# Tuning a nanobody against a GFA family protein

## The starting design

The starting design is a 116-residue nanobody (VHH) that sits with all three CDR loops against a GFA family protein from Pseudomonadota.

Target sequence: MRIAQCRCGAVSVQCAKEPVGVSVCHCLACQQRTGSVLAAQARFEEGSILISGQTNSYIRAADSGARVLYLFCPRCADTIAYVNEREPDLVAIPLGAFADPHFPAPTVSSYEHRAHSWVLVAGLGETIAPEGLKDDVAGT

Starting nanobody: EVQLVESGGGLVQAGGSLRLSCAASGSLDNINRMGWYRQAPGKQRVVVASINPFGNTDYSNSVKGRFTISRDNAKNTVYLQMNSLKPEDTAVYYCWLYDFAQNNYWGQGTQVTVSS

Predicted structure:
């Protein structure tokens, strides 16, 4: 059982299973969205998570035509979950929402050609070259 | 709390049309899928159609091409346009809502009767 929360605690996510994937994305859209130098997220089967508390939502269209639903806390503005239209059975949770430095490390990295040169992600065994928008959740 | 209010059922001759509506109210920000199930006399409740937050639809094979589900996110309302109705479509139709907390909400049902 893993638990993620927004900073104010009004919205939480219980994760009954291990993530099906953990990834980072360096694309500029993810940098703008997070206000940071990358996005890091864990993907879970939708049926294995339980979101508690009221969220607001926002849908953003990607250049590919795929859309991403963002669920965020209306009180503290933290994004708690997002769903890619092309992967509707998966829910992505921002890695930082677990507040756990022992959370499983990313095994996938996308859009590395957009990374800041001083940002290194240790321990990655595999990288994914961008072939269009294969990781729309991370690349949006 | 979430409340579902259904309307639009009734009696119609085979080949006719009906439009069902379901308005959802309450705390609605965690909504995932909405849809319609039906239960014929002596049968189990089965899915008819569903629609996700993006507007992508899924239909049972028995209604494909005849029924159209749609959703108005601003009004939190789901619709079922039922065309080319058959006596086999006679059932109680239930509005259904599924949220991201794994809760299922059901309306009270509206009777649809298709006479031959």

Residues are numbered sequentially along each chain, without an antibody numbering scheme. All structures and binding outcomes here come from computer modelling, and none is measured.

In CDR1, N30 hydrogen-bonds to the target's G53 and T55, and N32 to its E46. In CDR2, F54 lies against target strand residues around L69. In CDR3, F100 pairs its backbone with the target's I51, while Y98 and Q102 hydrogen-bond to E46. Each round alters the working design, the best so far.

## Round 1: S27->G and A101->Y

The binder's S27 has no lasting target contact, and A101 rests on the target's L50. The predicted result is a loss in binding relative to the working design. The variant cannot be placed reliably. Tyrosine may be too bulky here, but the added flexibility of glycine could also matter. Neither substitution is kept.

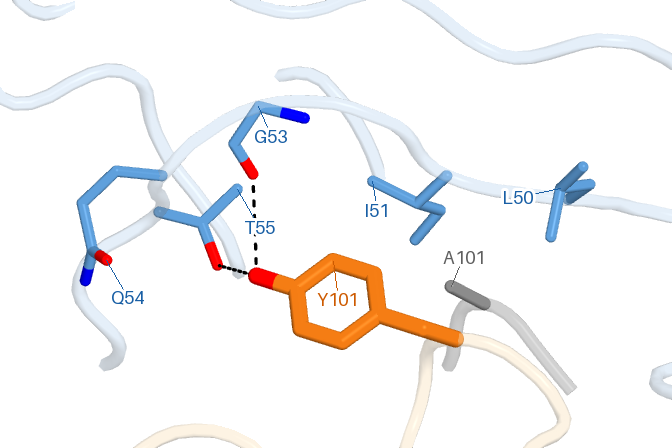
A101->Y near target L50 and I51, with the old side chain gray, the new one orange and target residues blue. The close-ups each come from a single predicted structure, whose polar contacts are dashed; the text goes by what most predictions agree on, which may be fewer bonds.

## Round 2: N30->Y and Q102->G

The binder's N30 hydrogen-bonds to target T55 and the G53 backbone. Q102 bonds to the target's E46 and I49 and touches G47. The variant is expected to bind far less tightly, and no dependable pose emerges. Both positions give up hydrogen-bonding amides, so their effects cannot be separated. The pair is dropped.

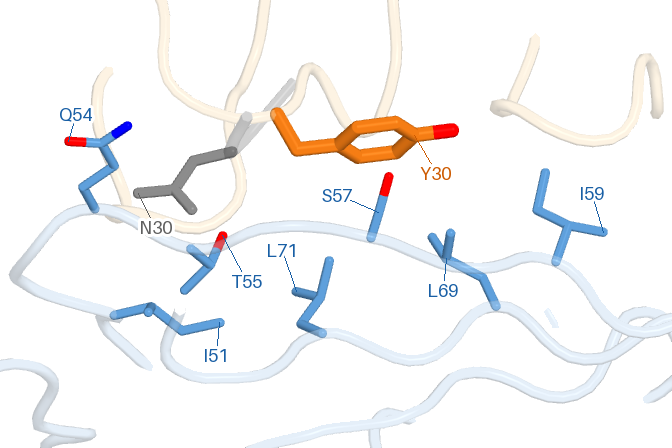
N30->Y with target T55, S57, L69 and L71.

## Round 3: D29->S and Q102->G

The binder's D29 only grazes target Q54 and T55, while Q102 holds the E46 to I49 stretch. It would seem that the pair leaves predicted affinity lower, again with an uncertain pose. Q102->G is shared with the previous round, which suggests, without isolating it, that the glutamine matters. The starting design stays.

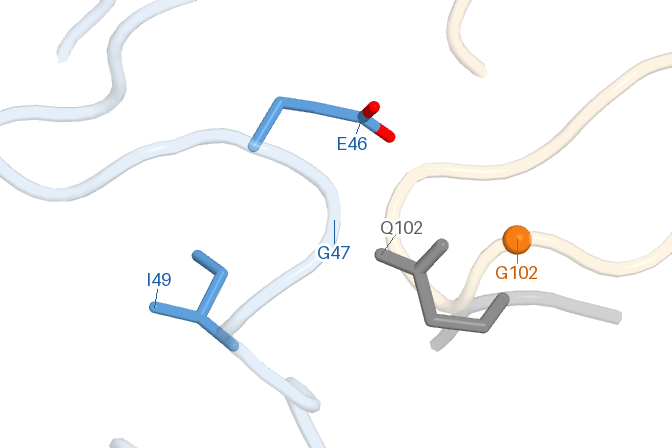
Q102->G beside target E46, G47 and I49.

## Round 4: D29->T and A101->S

The binder's D29 brushes the target's Q54 loop, and A101 leans on its L50. Modelled binding surpasses that of the working design, and both substitutions are carried forward.

T29 packs against Q54, while S101 keeps L50 and adds a hydrogen bond to the I51 backbone. N30 loses its bond to G53, and F100 its packing on I51. A small hydroxyl plausibly suits a strand edge, though either substitution could supply the gain.

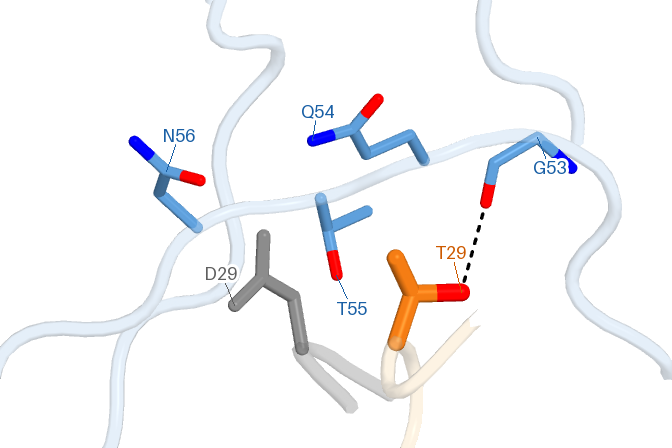
D29->T beside target G53, Q54 and T55.

## Round 5: S101->M

The binder's S101 touches target L50 and bonds to the I51 backbone. The computed result is a loss in binding, so serine stays. M101 lies against G53 and Q54 instead, and Q102 loses a hydrogen bond to E46. Methionine has no hydroxyl, and its length probably disturbs the fit of CDR3.

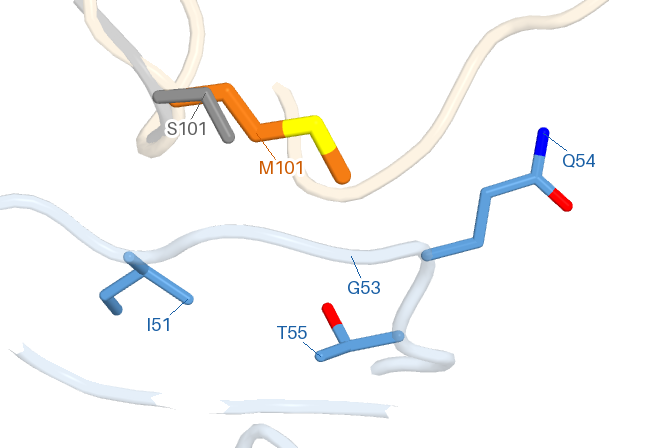
S101->M near target I51, G53 and Q54, with the old binder laid onto the new pose.

## Round 6: T29->A and F100->N

The binder's T29 contacts target Q54, and F100 sits among E46, L69, L71, V83 and V91. The variant is predicted to bind much less tightly and is set aside. Its position on the target is unclear. Asparagine is a poor chemical match for this largely hydrophobic patch, although T29->A may contribute.

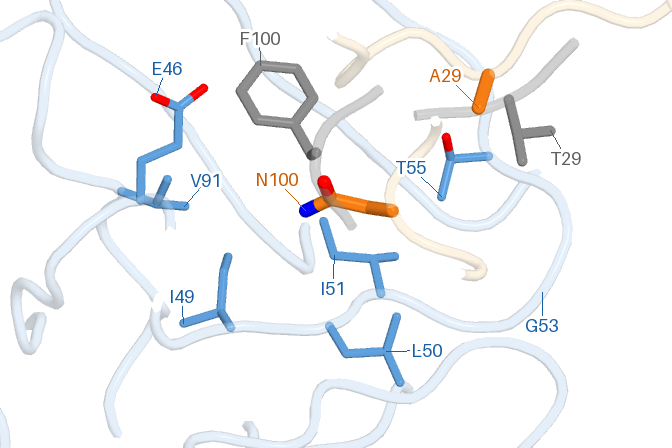
F100->N and T29->A with target I51, G53, T55 and V91.

## Round 7: F100->H

Here only the binder's F100, on that same patch, changes. Histidine appears to leave modelled affinity far lower, with no trustworthy pose, so phenylalanine remains. A ring alone is apparently not enough: the smaller, more polar imidazole probably covers the leucines and valines poorly.

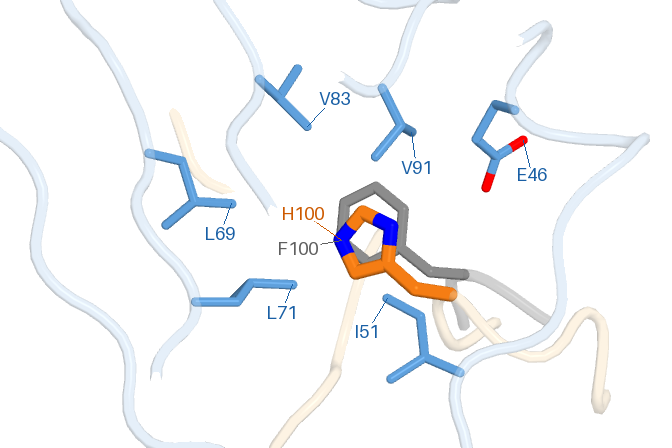
F100->H among target L69, L71, V83 and V91.

## Round 8: T29->K

The binder's T29 packs against the target's loop residue Q54. Predicted binding resembles that of the working design, which keeps threonine. K29 also contacts Q54, while binder L28 gains a backbone hydrogen bond to it and N30 regains its bond to G53. These additions bring no clear benefit, and the position seems tolerant of length and charge.

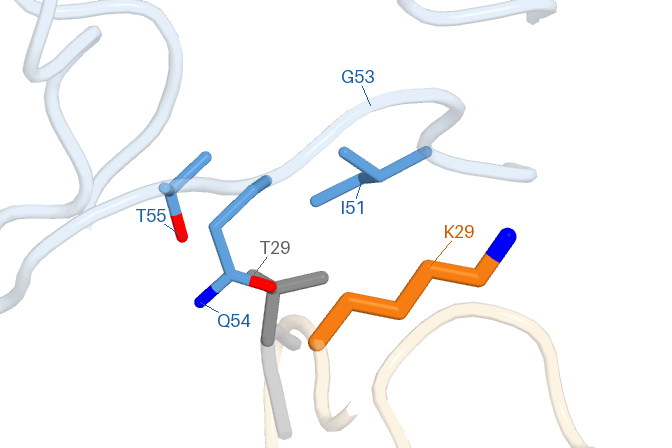
T29->K beside target Q54 and T55.

## Round 9: F100->Y

The binder's F100 touches target E46, L69, L71, V83 and V91. The computed result is parity with the working design, so F100 is retained. Y100 keeps all those contacts except L71. The six-membered ring they share is probably what the patch needs.

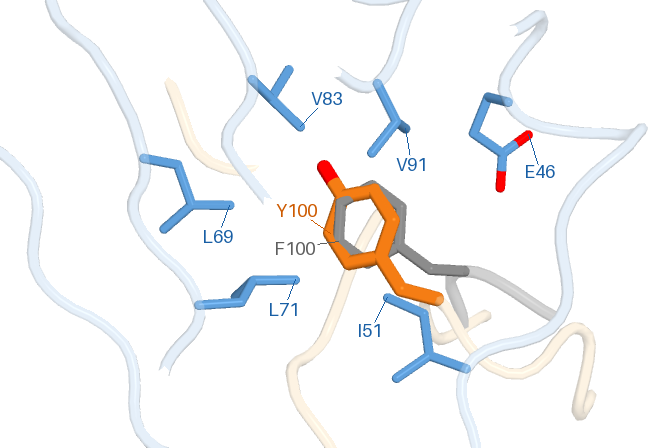
F100->Y among target E46, L69, L71, V83 and V91.

## Round 10: N56->Q

The binder's N56, in CDR2, hydrogen-bonds to target E85. The variant is expected to bind more tightly and becomes the working design. Q56 bonds to the backbone of E85, and F100 recovers its packing on I51. The extra methylene may let the amide reach its partner with the binder better seated.

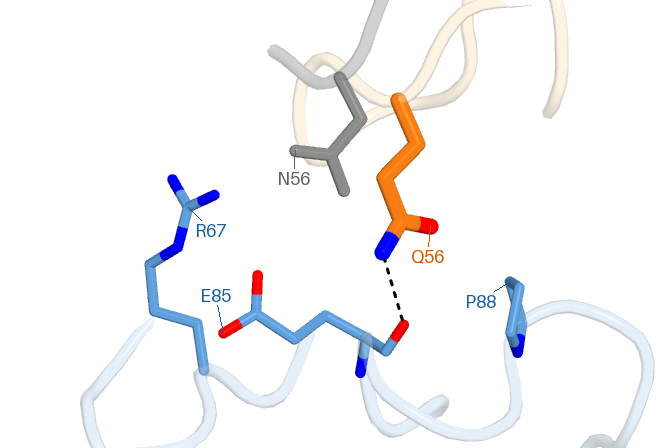
N56->Q near target R67, E85 and P88.

## Round 11: F54->Q and S101->G

The binder's F54 covers target R67 to L69 and V83 to E85, with a backbone hydrogen bond to R67. S101 bonds to the target's I51 backbone. The pair seems to leave predicted affinity much lower and is discarded. No reliable pose is found. Losing the broad aromatic contact is a likely cause, but the serine hydroxyl disappears too.

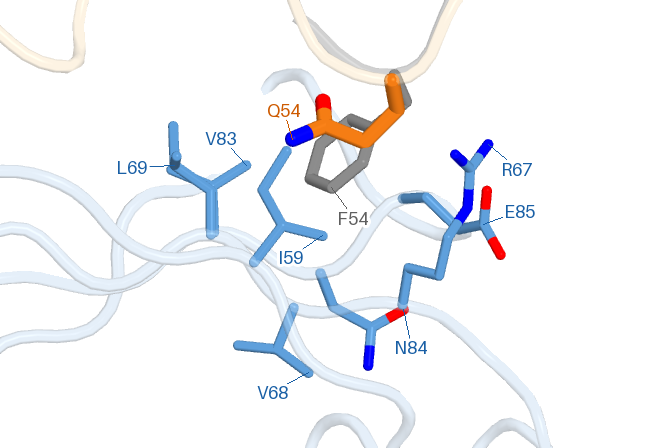
F54->Q near target R67, L69, V83 and E85, with the variant laid onto the earlier design's pose.

## Round 12: D99->N and S101->W

The binder's D99 scarcely reaches target E46, and S101 bonds to the I51 backbone. Modelled binding trails far behind that of the working design, and neither change is kept. The pose is unresolved. Crowding by tryptophan would agree with the tyrosine and methionine results at 101, though D99->N is not tested alone.

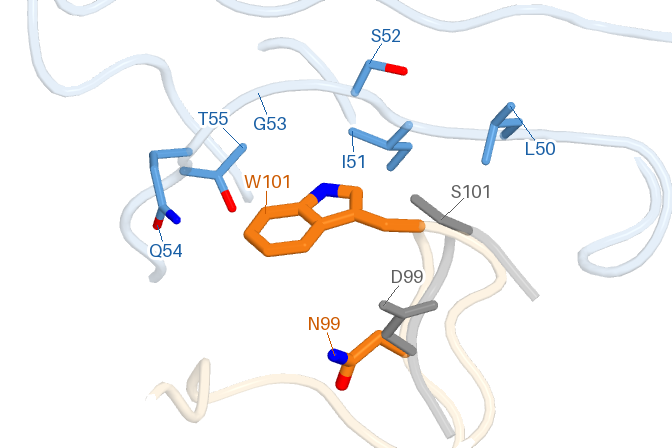
S101->W and D99->N with target L50 to T55.

## Round 13: N32->Y

The binder's N32 hydrogen-bonds to E46, on a target helix. The predicted result is a gain in binding, and the substitution is adopted.

Y32 packs on E46 and L69 and bonds to the P88 backbone. Binder R33 now forms salt bridges with E46 and D89 and also bonds to P88. Meanwhile, binder Y98 releases E46, and P53 leaves L69. The gain probably reflects both the ring's reach and the new charge pairing.

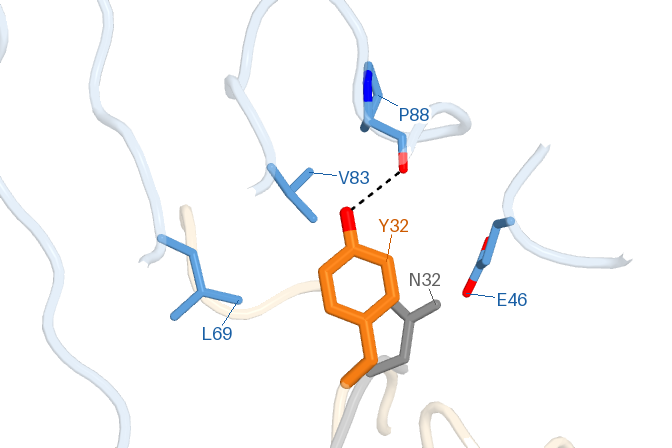
N32->Y among target E46, L69, V83 and P88.

## Round 14: N30->Y

The binder's N30 hydrogen-bonds to target T55 and the G53 backbone. The variant is computed to bind more tightly and becomes the working design.

Y30 packs on target S57, L69 and L71. Binder T29 gains packing on I51 and a backbone bond to T55, and Y32 reaches V83, while F100 gives up L69 and V83. Covering the leucines seems worth more than the old polar bonds. This points toward Q102->G as the problem in round 2, although the surrounding design has since changed.

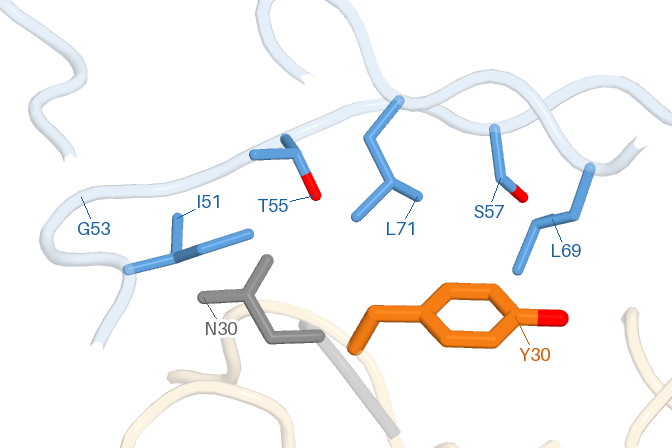
N30->Y with target T55, S57, L69 and L71.

## Round 15: F100->Q

The binder's F100 packs on target I51, L71 and V91 and pairs its backbone with I51. Glutamine appears to leave predicted affinity far lower, so it is not adopted.

Q100 keeps the backbone pairing and I51 packing and adds hydrogen bonds to I51, G53 and T55. However, it leaves L71 and V91, while binder T29 loses I51 and T55 and Y30 loses S57. The new bonds apparently cannot replace the hydrophobic packing.

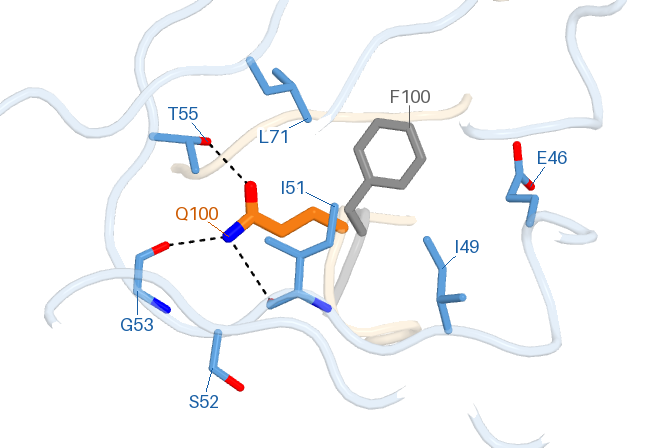
F100->Q near target I51, G53, T55 and L71.

## What this target wants

The best design overall comes from round 14 and carries D29->T, N30->Y, N32->Y, N56->Q and A101->S. It is predicted to bind far better than the starting design, with a confidently modelled interface.

Final nanobody: EVQLVESGGGLVQAGGSLRLSCAASGSLTYIYRMGWYRQAPGKQRVVVASINPFGQTDYSNSVKGRFTISRDNAKNTVYLQMNSLKPEDTAVYYCWLYDFSQNNYWGQGTQVTVSS

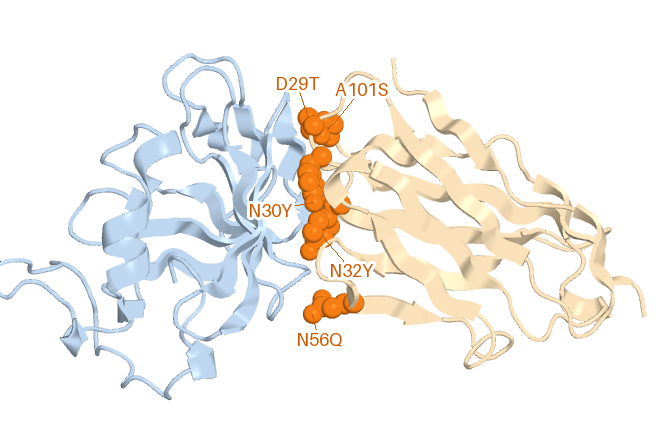
The whole final complex, with the target pale blue, the binder pale orange and side chains that differ from the start as orange spheres.

The predictions favor aromatic cover for the target's hydrophobic strand residues I51, L69, L71, V83 and V91. Binder Y30, Y32, F54 and F100 provide it, though F54 is changed only alongside another residue. At 100, tyrosine matches phenylalanine in the design where it is tried.

Around this patch, they favor polar side chains that reach the target's backbone: Q56 to E85, a small S101 to I51, and Q102 to G47 and I49. Binder R33 pairs with the acidic E46 and D89, while position 29 accepts threonine or lysine.

They argue against histidine or amides at 100 and long or bulky side chains at 101. With less certainty, they also disfavor giving up the ring at 54 or the glutamine at 102.